A binder for this site had to cover exposed hydrophobic side chains while accommodating the serines, threonine and acidic residues among them. The site centred on a helix and adjoining loop of a GNAT family acetyltransferase from Devosia.

Target sequence: MGGVLRLRKHLSGPLLAPAWPAGVRLLPVSTVAPEALHAILETAYANGFGSVPAFADWWLSITSDEEYDPALVFIAADETDQPIGLALCWTGGFIKDIAVSQPWRGKGIGESLLHAVFAAFKHRGLEHVDLKVMAANAPAICLYHRVGMVEVAL

Starting minibinder, 89 residues: SEKQRRLNEIIAEMRELKKRLKRLFRQDGQNVRPEMMSVPPDGVLVVEYVDEDISDIPVPPEITPEMEEILEEMKELLIEFVRLMAEPD

Backbone model:
Amino acid sequence: MGGVLRLRKHLSGPLLAPAWPAGVRLLPVSTVAPEALHAILETAYANGFGSVPAFADWWLSITSDEEYDPALVFIAADETDQPIGLALCWTGGFIKDIAVSQPWRGKGIGESLLHAVFAAFKHRGLEHVDLKVMAANAPAICLYHRVGMVEVAL
Amino acid sequence: SEKQRRLNEIIAEMRELKKRLKRLFRQDGQNVRPEMMSVPPDGVLVVEYVDEDISDIPVPPEITPEMEEILEEMKELLIEFVRLMAEPD
Repeated sequence: MGGVLRLRKHLSGPLLAPAWPAGVRLLPVSTVAPEALHAILETAYANGFGSVPAFADWWLSITSDEEYDPALVFIAADETDQPIGLALCWTGGFIKDIAVSQPWRGKGIGESLLHAVFAAFKHRGLEHVDLKVMAANAPAICLYHRVGMVEVAL
Repeated sequence: SEKQRRLNEIIAEMRELKKRLKRLFRQDGQNVRPEMMSVPPDGVLVVEYVDEDISDIPVPPEITPEMEEILEEMKELLIEFVRLMAEPD
């Protein structure tokens, strides 16, 4: 069956700490222009693995969701505080979006974002965190398996 | 700022409208997840159905007059939000 897979990270076991490349750090969402976050997603989805609404519609939709929490928006940034990666999560234990800008891929940033997400949800007392991914997105699925996510029912 | 204050008010109002709409869908027995409720830029409601099993495709929602009123309020808020975001500070 093609289409979409649901993957789950169980948080009961030991978790790896994020390991950031030199000069990369997390920023709070309050310190970042939200247009920059939208641009990461827009570029990441340009090749057909999803879509993102126009900026204002997207930002209102995200921030007005009852499961939105600014502390669950994980932004990786370079030495000049330019955002280069994003994981956007819902309070109930779901990763809505995760993306790394093209020039920064292959450096472990996506994996480090996932470990930061897992640690945050474990600290909040959740037992697992889920995401959905298109079955055709083999590189993403490979990453998710590598960080210990397993397929579960939709 | 006045702009930022109004933007925050719109966000809060939209959040409450989404909660009301979600409650109305649940009262009708429709299974709609919160992350799937959005108002697109052209004002057409997009309600993403929960697919618990790929072989079970959910029935499209029936929109009651009360739901239509809420959707119209959400559309008005989105239009104002877009306008404010486009204004210089």

All structures and binding outcomes described here were computed, and none came from an experiment.

Initially, the binder's first helix laid I10, I11 and M14 across target L60, T63 and S64. Further along, R15 lay against target S64 and E66, K18 hydrogen-bonded to S64 and the S61 backbone, and K22 formed a salt bridge with E66. From the second helix, L78, F81, V82 and M85 covered target F55, A56, D57, W59 and L60. A script chose the replacements, and each variant was built on and compared with the best design so far, the incumbent.

## Variant 1

V39T+L78F was predicted to destabilize the complex and was discarded. Loop residue T39 grazed target D57, while F78 met D57 and L60 as leucine had. The binder shifted, however, and its I10 lost target L60, suggesting that the larger ring fitted poorly.

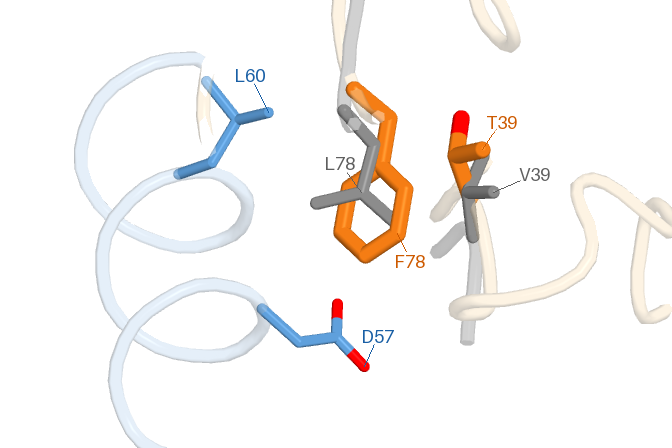
V39T+L78F is shown with target D57 and L60, with old side chains gray, new ones orange and target residues blue. Here and below, any dashes link polar atoms that lie close in one sampled model; the text counts only contacts that most of the models share.

## Variant 2

With I11V+L78F, predicted affinity was lower. The smaller V11 still reached target T63 and S64, but the binder again shifted and lost the contact between its I10 and target L60. That repetition implicated L78F, although it was never tested alone.

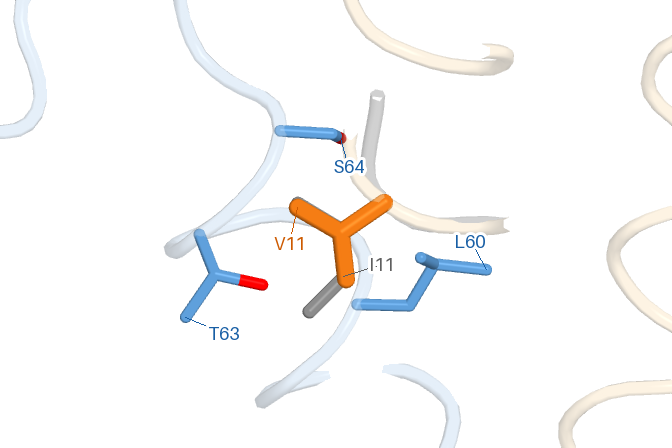
I11V is shown with target L60, T63 and S64.

## Variant 3

K19I+I57V was predicted to stabilize the complex and became the incumbent. On the first helix, K19 had only brushed target E66, whereas I19 rested against it in a shifted pose. Loop position 57 had no persistent contact before or after. Isoleucine may have suited the glutamate's methylene groups, but neither replacement was isolated.

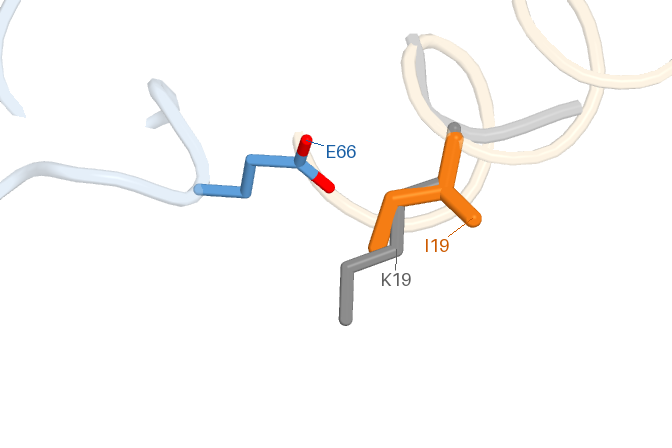
K19I is shown with target E66.

## Variant 4

V50T+E87M lowered predicted affinity. Neither original residue had engaged the target. The binder shifted, bringing T50 on its second strand just within reach of target K132, while loop residue M87 stayed clear. These contacts did not explain the loss.

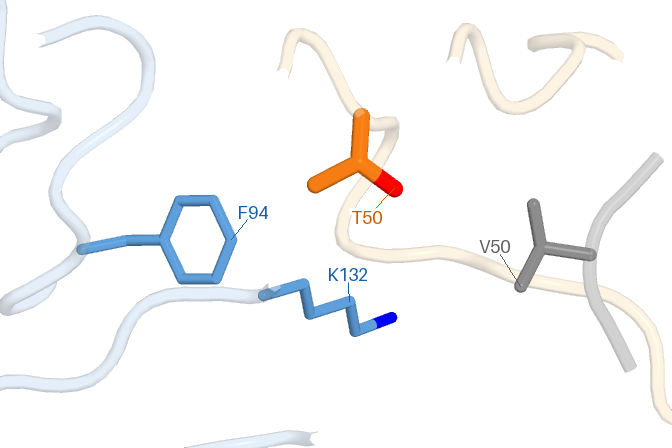
V50T is shown with target F94 and K132, the old binder overlaid on the new pose.

## Variant 5

M36L+V50K left predicted affinity about the same, so the incumbent stayed. Although the binder shifted, neither strand position had a lasting target contact before or after, which may explain why even a new charge was tolerated.

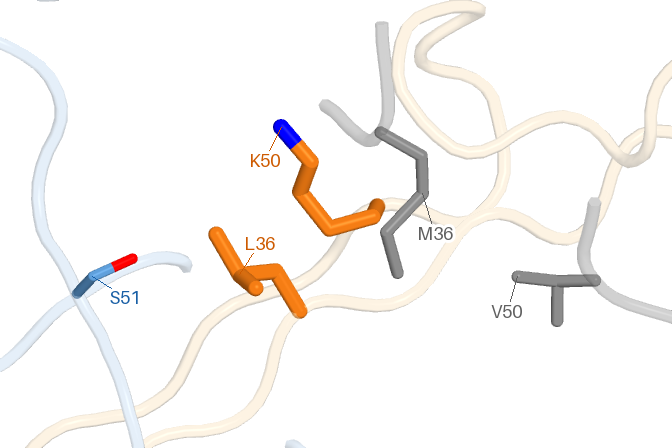
M36L+V50K is shown with target S51, the old binder overlaid on the new pose.

## Variant 6

For V39L+P61V, predicted stability was essentially unchanged, and the pair was not kept. The pose moved, but both loop positions remained outside the interface.

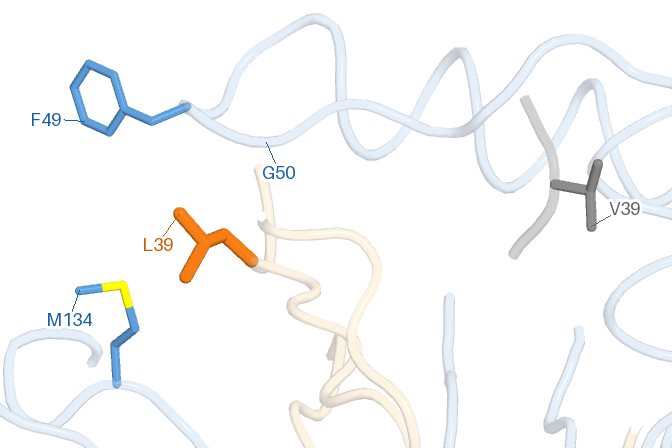
V39L is shown with target F49, G50 and M134, the old binder overlaid on the new pose.

## Variant 7

E35N+P60N gave higher predicted affinity and was carried forward. On the first strand, N35 lightly touched target S61, where E35 had lacked a partner, and loop position 60 stayed unengaged. Removing a negative charge near an acidic surface may have helped, as might replacing a rigid proline. The gain came despite a shift that brought binder E52 near the similarly charged target E66.

In this incumbent, the first strand also set R33 against target D65, M36 against P53 and S61, and S38 against D57. Binder loop residues I54 and S55 reached target L154 and K132, respectively.

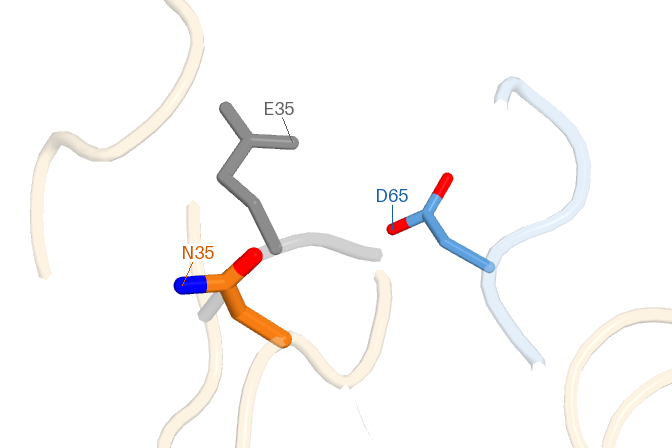
E35N is shown with target D65, the old binder overlaid on the new pose.

## Variant 8

R15Y+I54L was predicted to destabilize the complex. Binder R15 had hydrogen-bonded to the backbone of target D65 and E66, and tyrosine kept the packing without those bonds. Binder position 54 exchanged packing against target L154 for a backbone hydrogen bond to K132, which binder D56 also now contacted. Losing the arginine's bonds was a plausible cause.

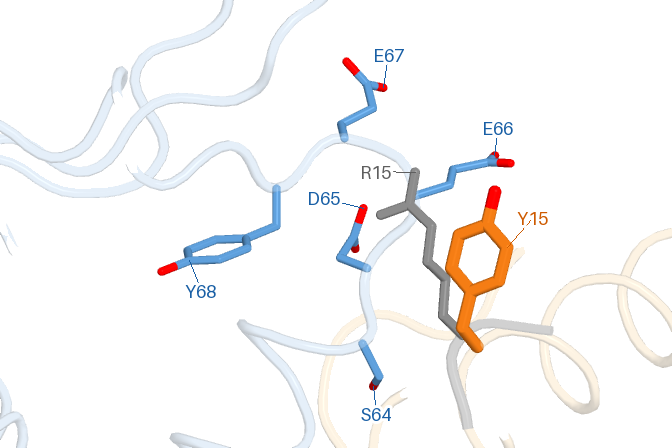
R15Y is shown with target S64, D65, E66, E67 and Y68.

## Variant 9

With M14E+M36K, predicted affinity was far lower. E14 kept methionine's place against target L60 and S64, probably at the cost of partly burying a charge. K36 gave up packing against target P53 and S61 and approached the positive K96. Binder R15 and S55 also lost hydrogen bonds to target D65 and K132, and binder I19 left E66. Either new charge could have been responsible.

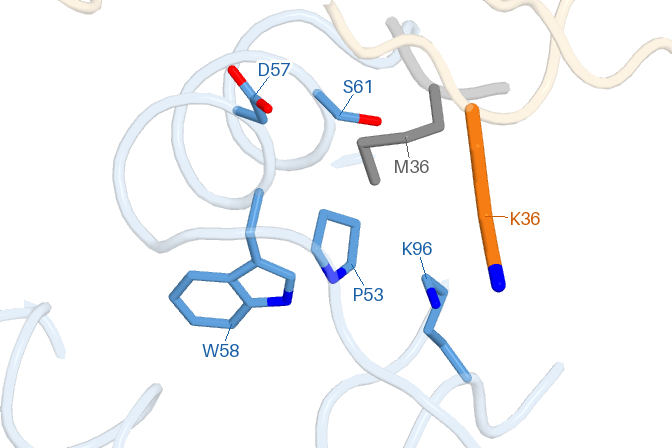
M36K is shown with target P53, D57, W58, S61 and K96.

## Variant 10

N35E+F81L was predicted to destabilize the complex greatly, and no reliable binding arrangement emerged. Binder F81 had covered target A56, W59 and L60, a patch that leucine may have been too small to fill. However, N35E also restored a negative charge near target S61, so the blame could not be assigned.

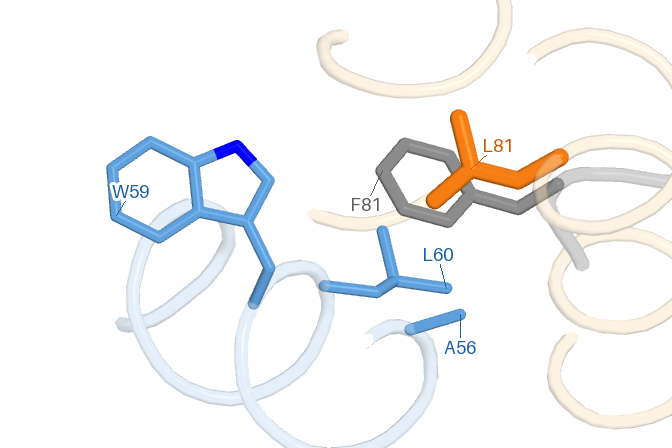
F81L is shown with target A56, W59 and L60, the variant overlaid on the earlier pose.

## Variant 11

For F81M+M85R, predicted affinity fell sharply. The binder could not be placed with confidence, leaving only the old contacts to interpret. The pair removed the ring beside target W59 and introduced a charge where M85 had covered target F55 and A56, probably spoiling a continuous nonpolar face.

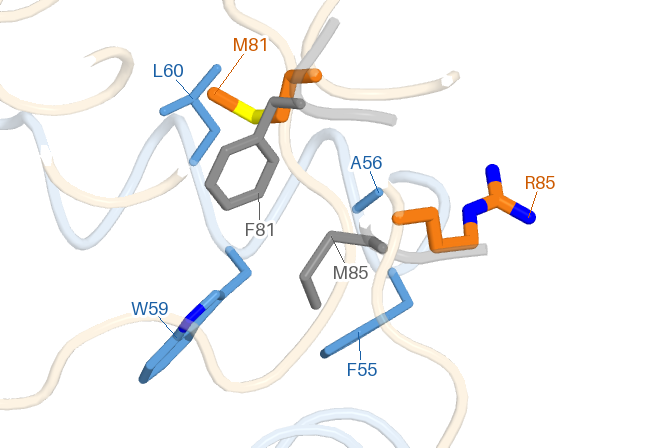
F81M+M85R is shown with target F55, A56, W59 and L60, the variant overlaid on the earlier pose.

## Variant 12

I11E+V57F gave much lower predicted affinity and no dependable pose. Binder I11 had rested on target T63 and S64, while V57 had only skimmed K132. A carboxylate near the acidic target loop, added bulk at binder position 57, or both could have interfered.

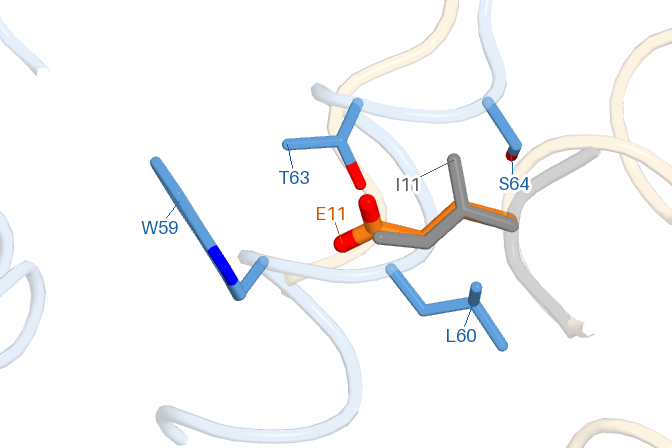
I11E is shown with target W59, L60, T63 and S64, the variant overlaid on the earlier pose.

## Variant 13

I11Q+M14S made little difference to predicted affinity and was not retained. Q11 lay against target L60 and T63 and hydrogen-bonded to the latter, while the short S14 scarcely reached L60 and S64. Binder M37 and D56 gained contacts with target L60 and K132, perhaps compensating. Both helix positions thus tolerated neutral polar residues, at least together.

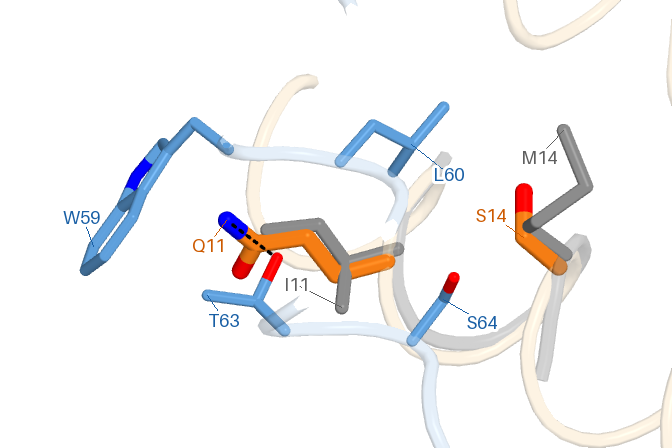
I11Q+M14S is shown with target W59, L60, T63 and S64.

## Variant 14

M14E+S38N was predicted to destabilize the complex severely. E14 again sat against target L60 and S64, while N38 lost serine's contact with D57. The binder shifted, and its S55 lost the hydrogen bond to target K132. Since serine had been tolerated at position 14, charge seemed a likelier problem there than the loss of methionine.

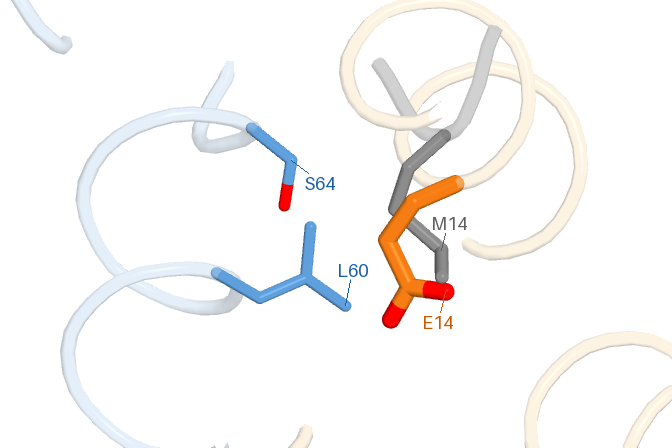
M14E is shown with target L60 and S64.

## Variant 15

With S55E+F81L, predicted affinity was far lower, and the binder's placement was uncertain. S55 had bonded to target K132 through its backbone, which glutamate could in principle also do. Suspicion therefore fell on losing the F81 ring from target A56, W59 and L60, as in variants 10 and 11.

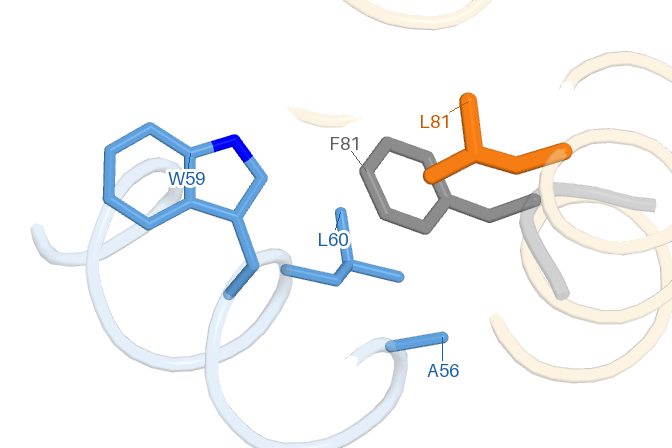
F81L is shown with target A56, W59 and L60, the variant overlaid on the earlier pose.

## Variant 16

R33F+S38D greatly reduced predicted affinity, and the binder adopted a different pose in which neither new residue held a contact. Phenylalanine could not replace the salt bridge from R33 to target D65, and aspartate was probably repelled by target D57, where S38 had rested.

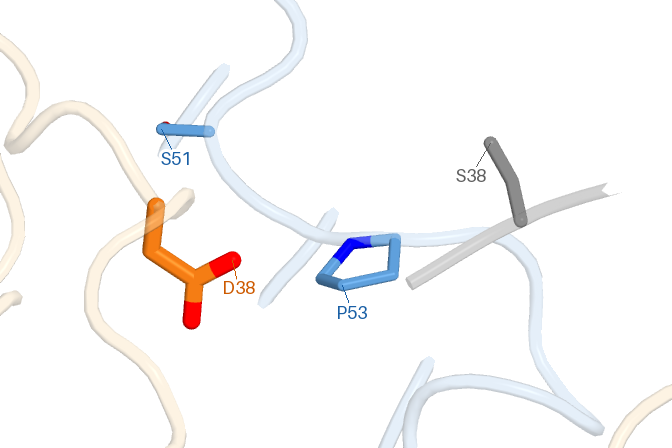
S38D is shown with target S51 and P53, the old binder overlaid on the new pose.

## Variant 17

K22Q+I54M was predicted to leave stability about level, so the incumbent remained. Q22 only grazed target E66, losing the salt bridge, while M54 preserved the packing against target L154. Binder M37 gained contact with target L60 and binder E52 no longer sat near E66, possibly offsetting the loss.

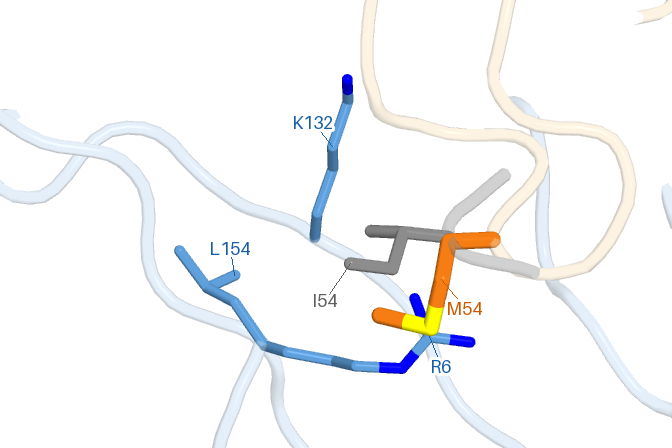
I54M is shown with target R6, K132 and L154.

## Variant 18

After M37R+V57S, predicted affinity was much the same, and neither replacement was kept. On the first strand, R37 brushed target D57 as methionine had, while S57 lost valine's marginal contact with K132. Binder R33 and S55 lost their bonds to target D65 and K132, perhaps balanced by binder E52 separating from target E66.

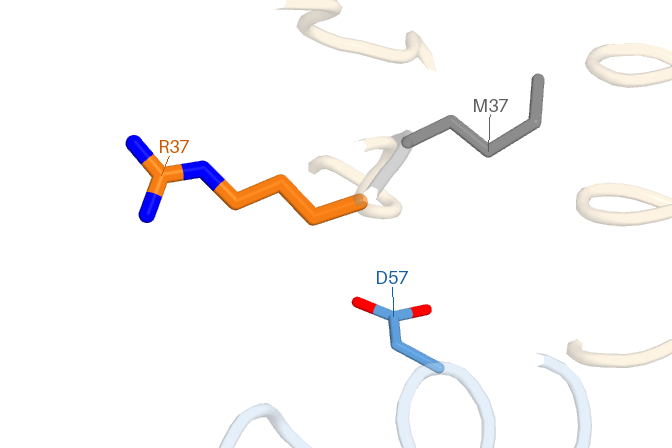
M37R is shown with target D57, the old binder overlaid on the new pose.

## What the predictions favored

The best design was variant 7, carrying K19I+E35N+I57V+P60N, with far higher predicted affinity than the start and a confidently modelled interface.

Final sequence: SEKQRRLNEIIAEMRELKIRLKRLFRQDGQNVRPNMMSVPPDGVLVVEYVDEDISDVPVNPEITPEMEEILEEMKELLIEFVRLMAEPD

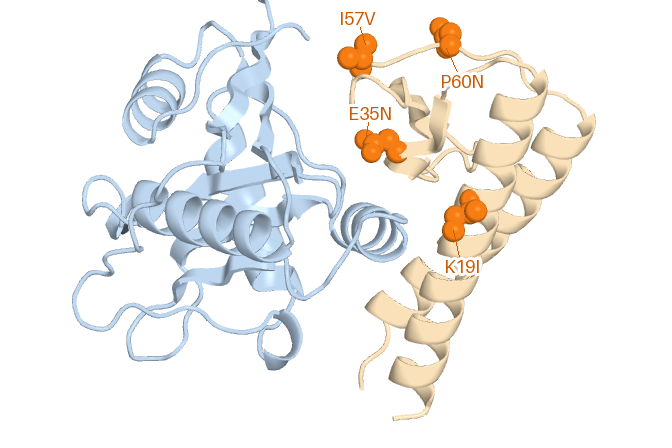
The final complex is shown with the target pale blue, the binder pale orange and side chains that differ from the start as orange spheres.

Because replacements came in pairs, preferences at single positions remained inferences. The predictions favored a nonpolar binder face over target F55, A56, W59 and L60, built from I10, L78, F81, V82 and M85, with phenylalanine at 81 but leucine at 78. Binder positions 11 and 14 suited uncharged side chains, whether hydrophobic or polar.

Around target S64, D65 and E66, the favored binder offered hydrogen-bond donors at R15 and K18 and packing from I19, while the salt bridges from K22 and R33 each appeared dispensable. Neutral N35, nonpolar M36, small S38 and a hydrophobic residue at 54 completed its interface. The changes to avoid were those that accompanied the largest predicted losses, chiefly removing the F81 ring, placing acids at binder positions 11, 14, 35 or 38, and putting positive charges in place of M36 or M85.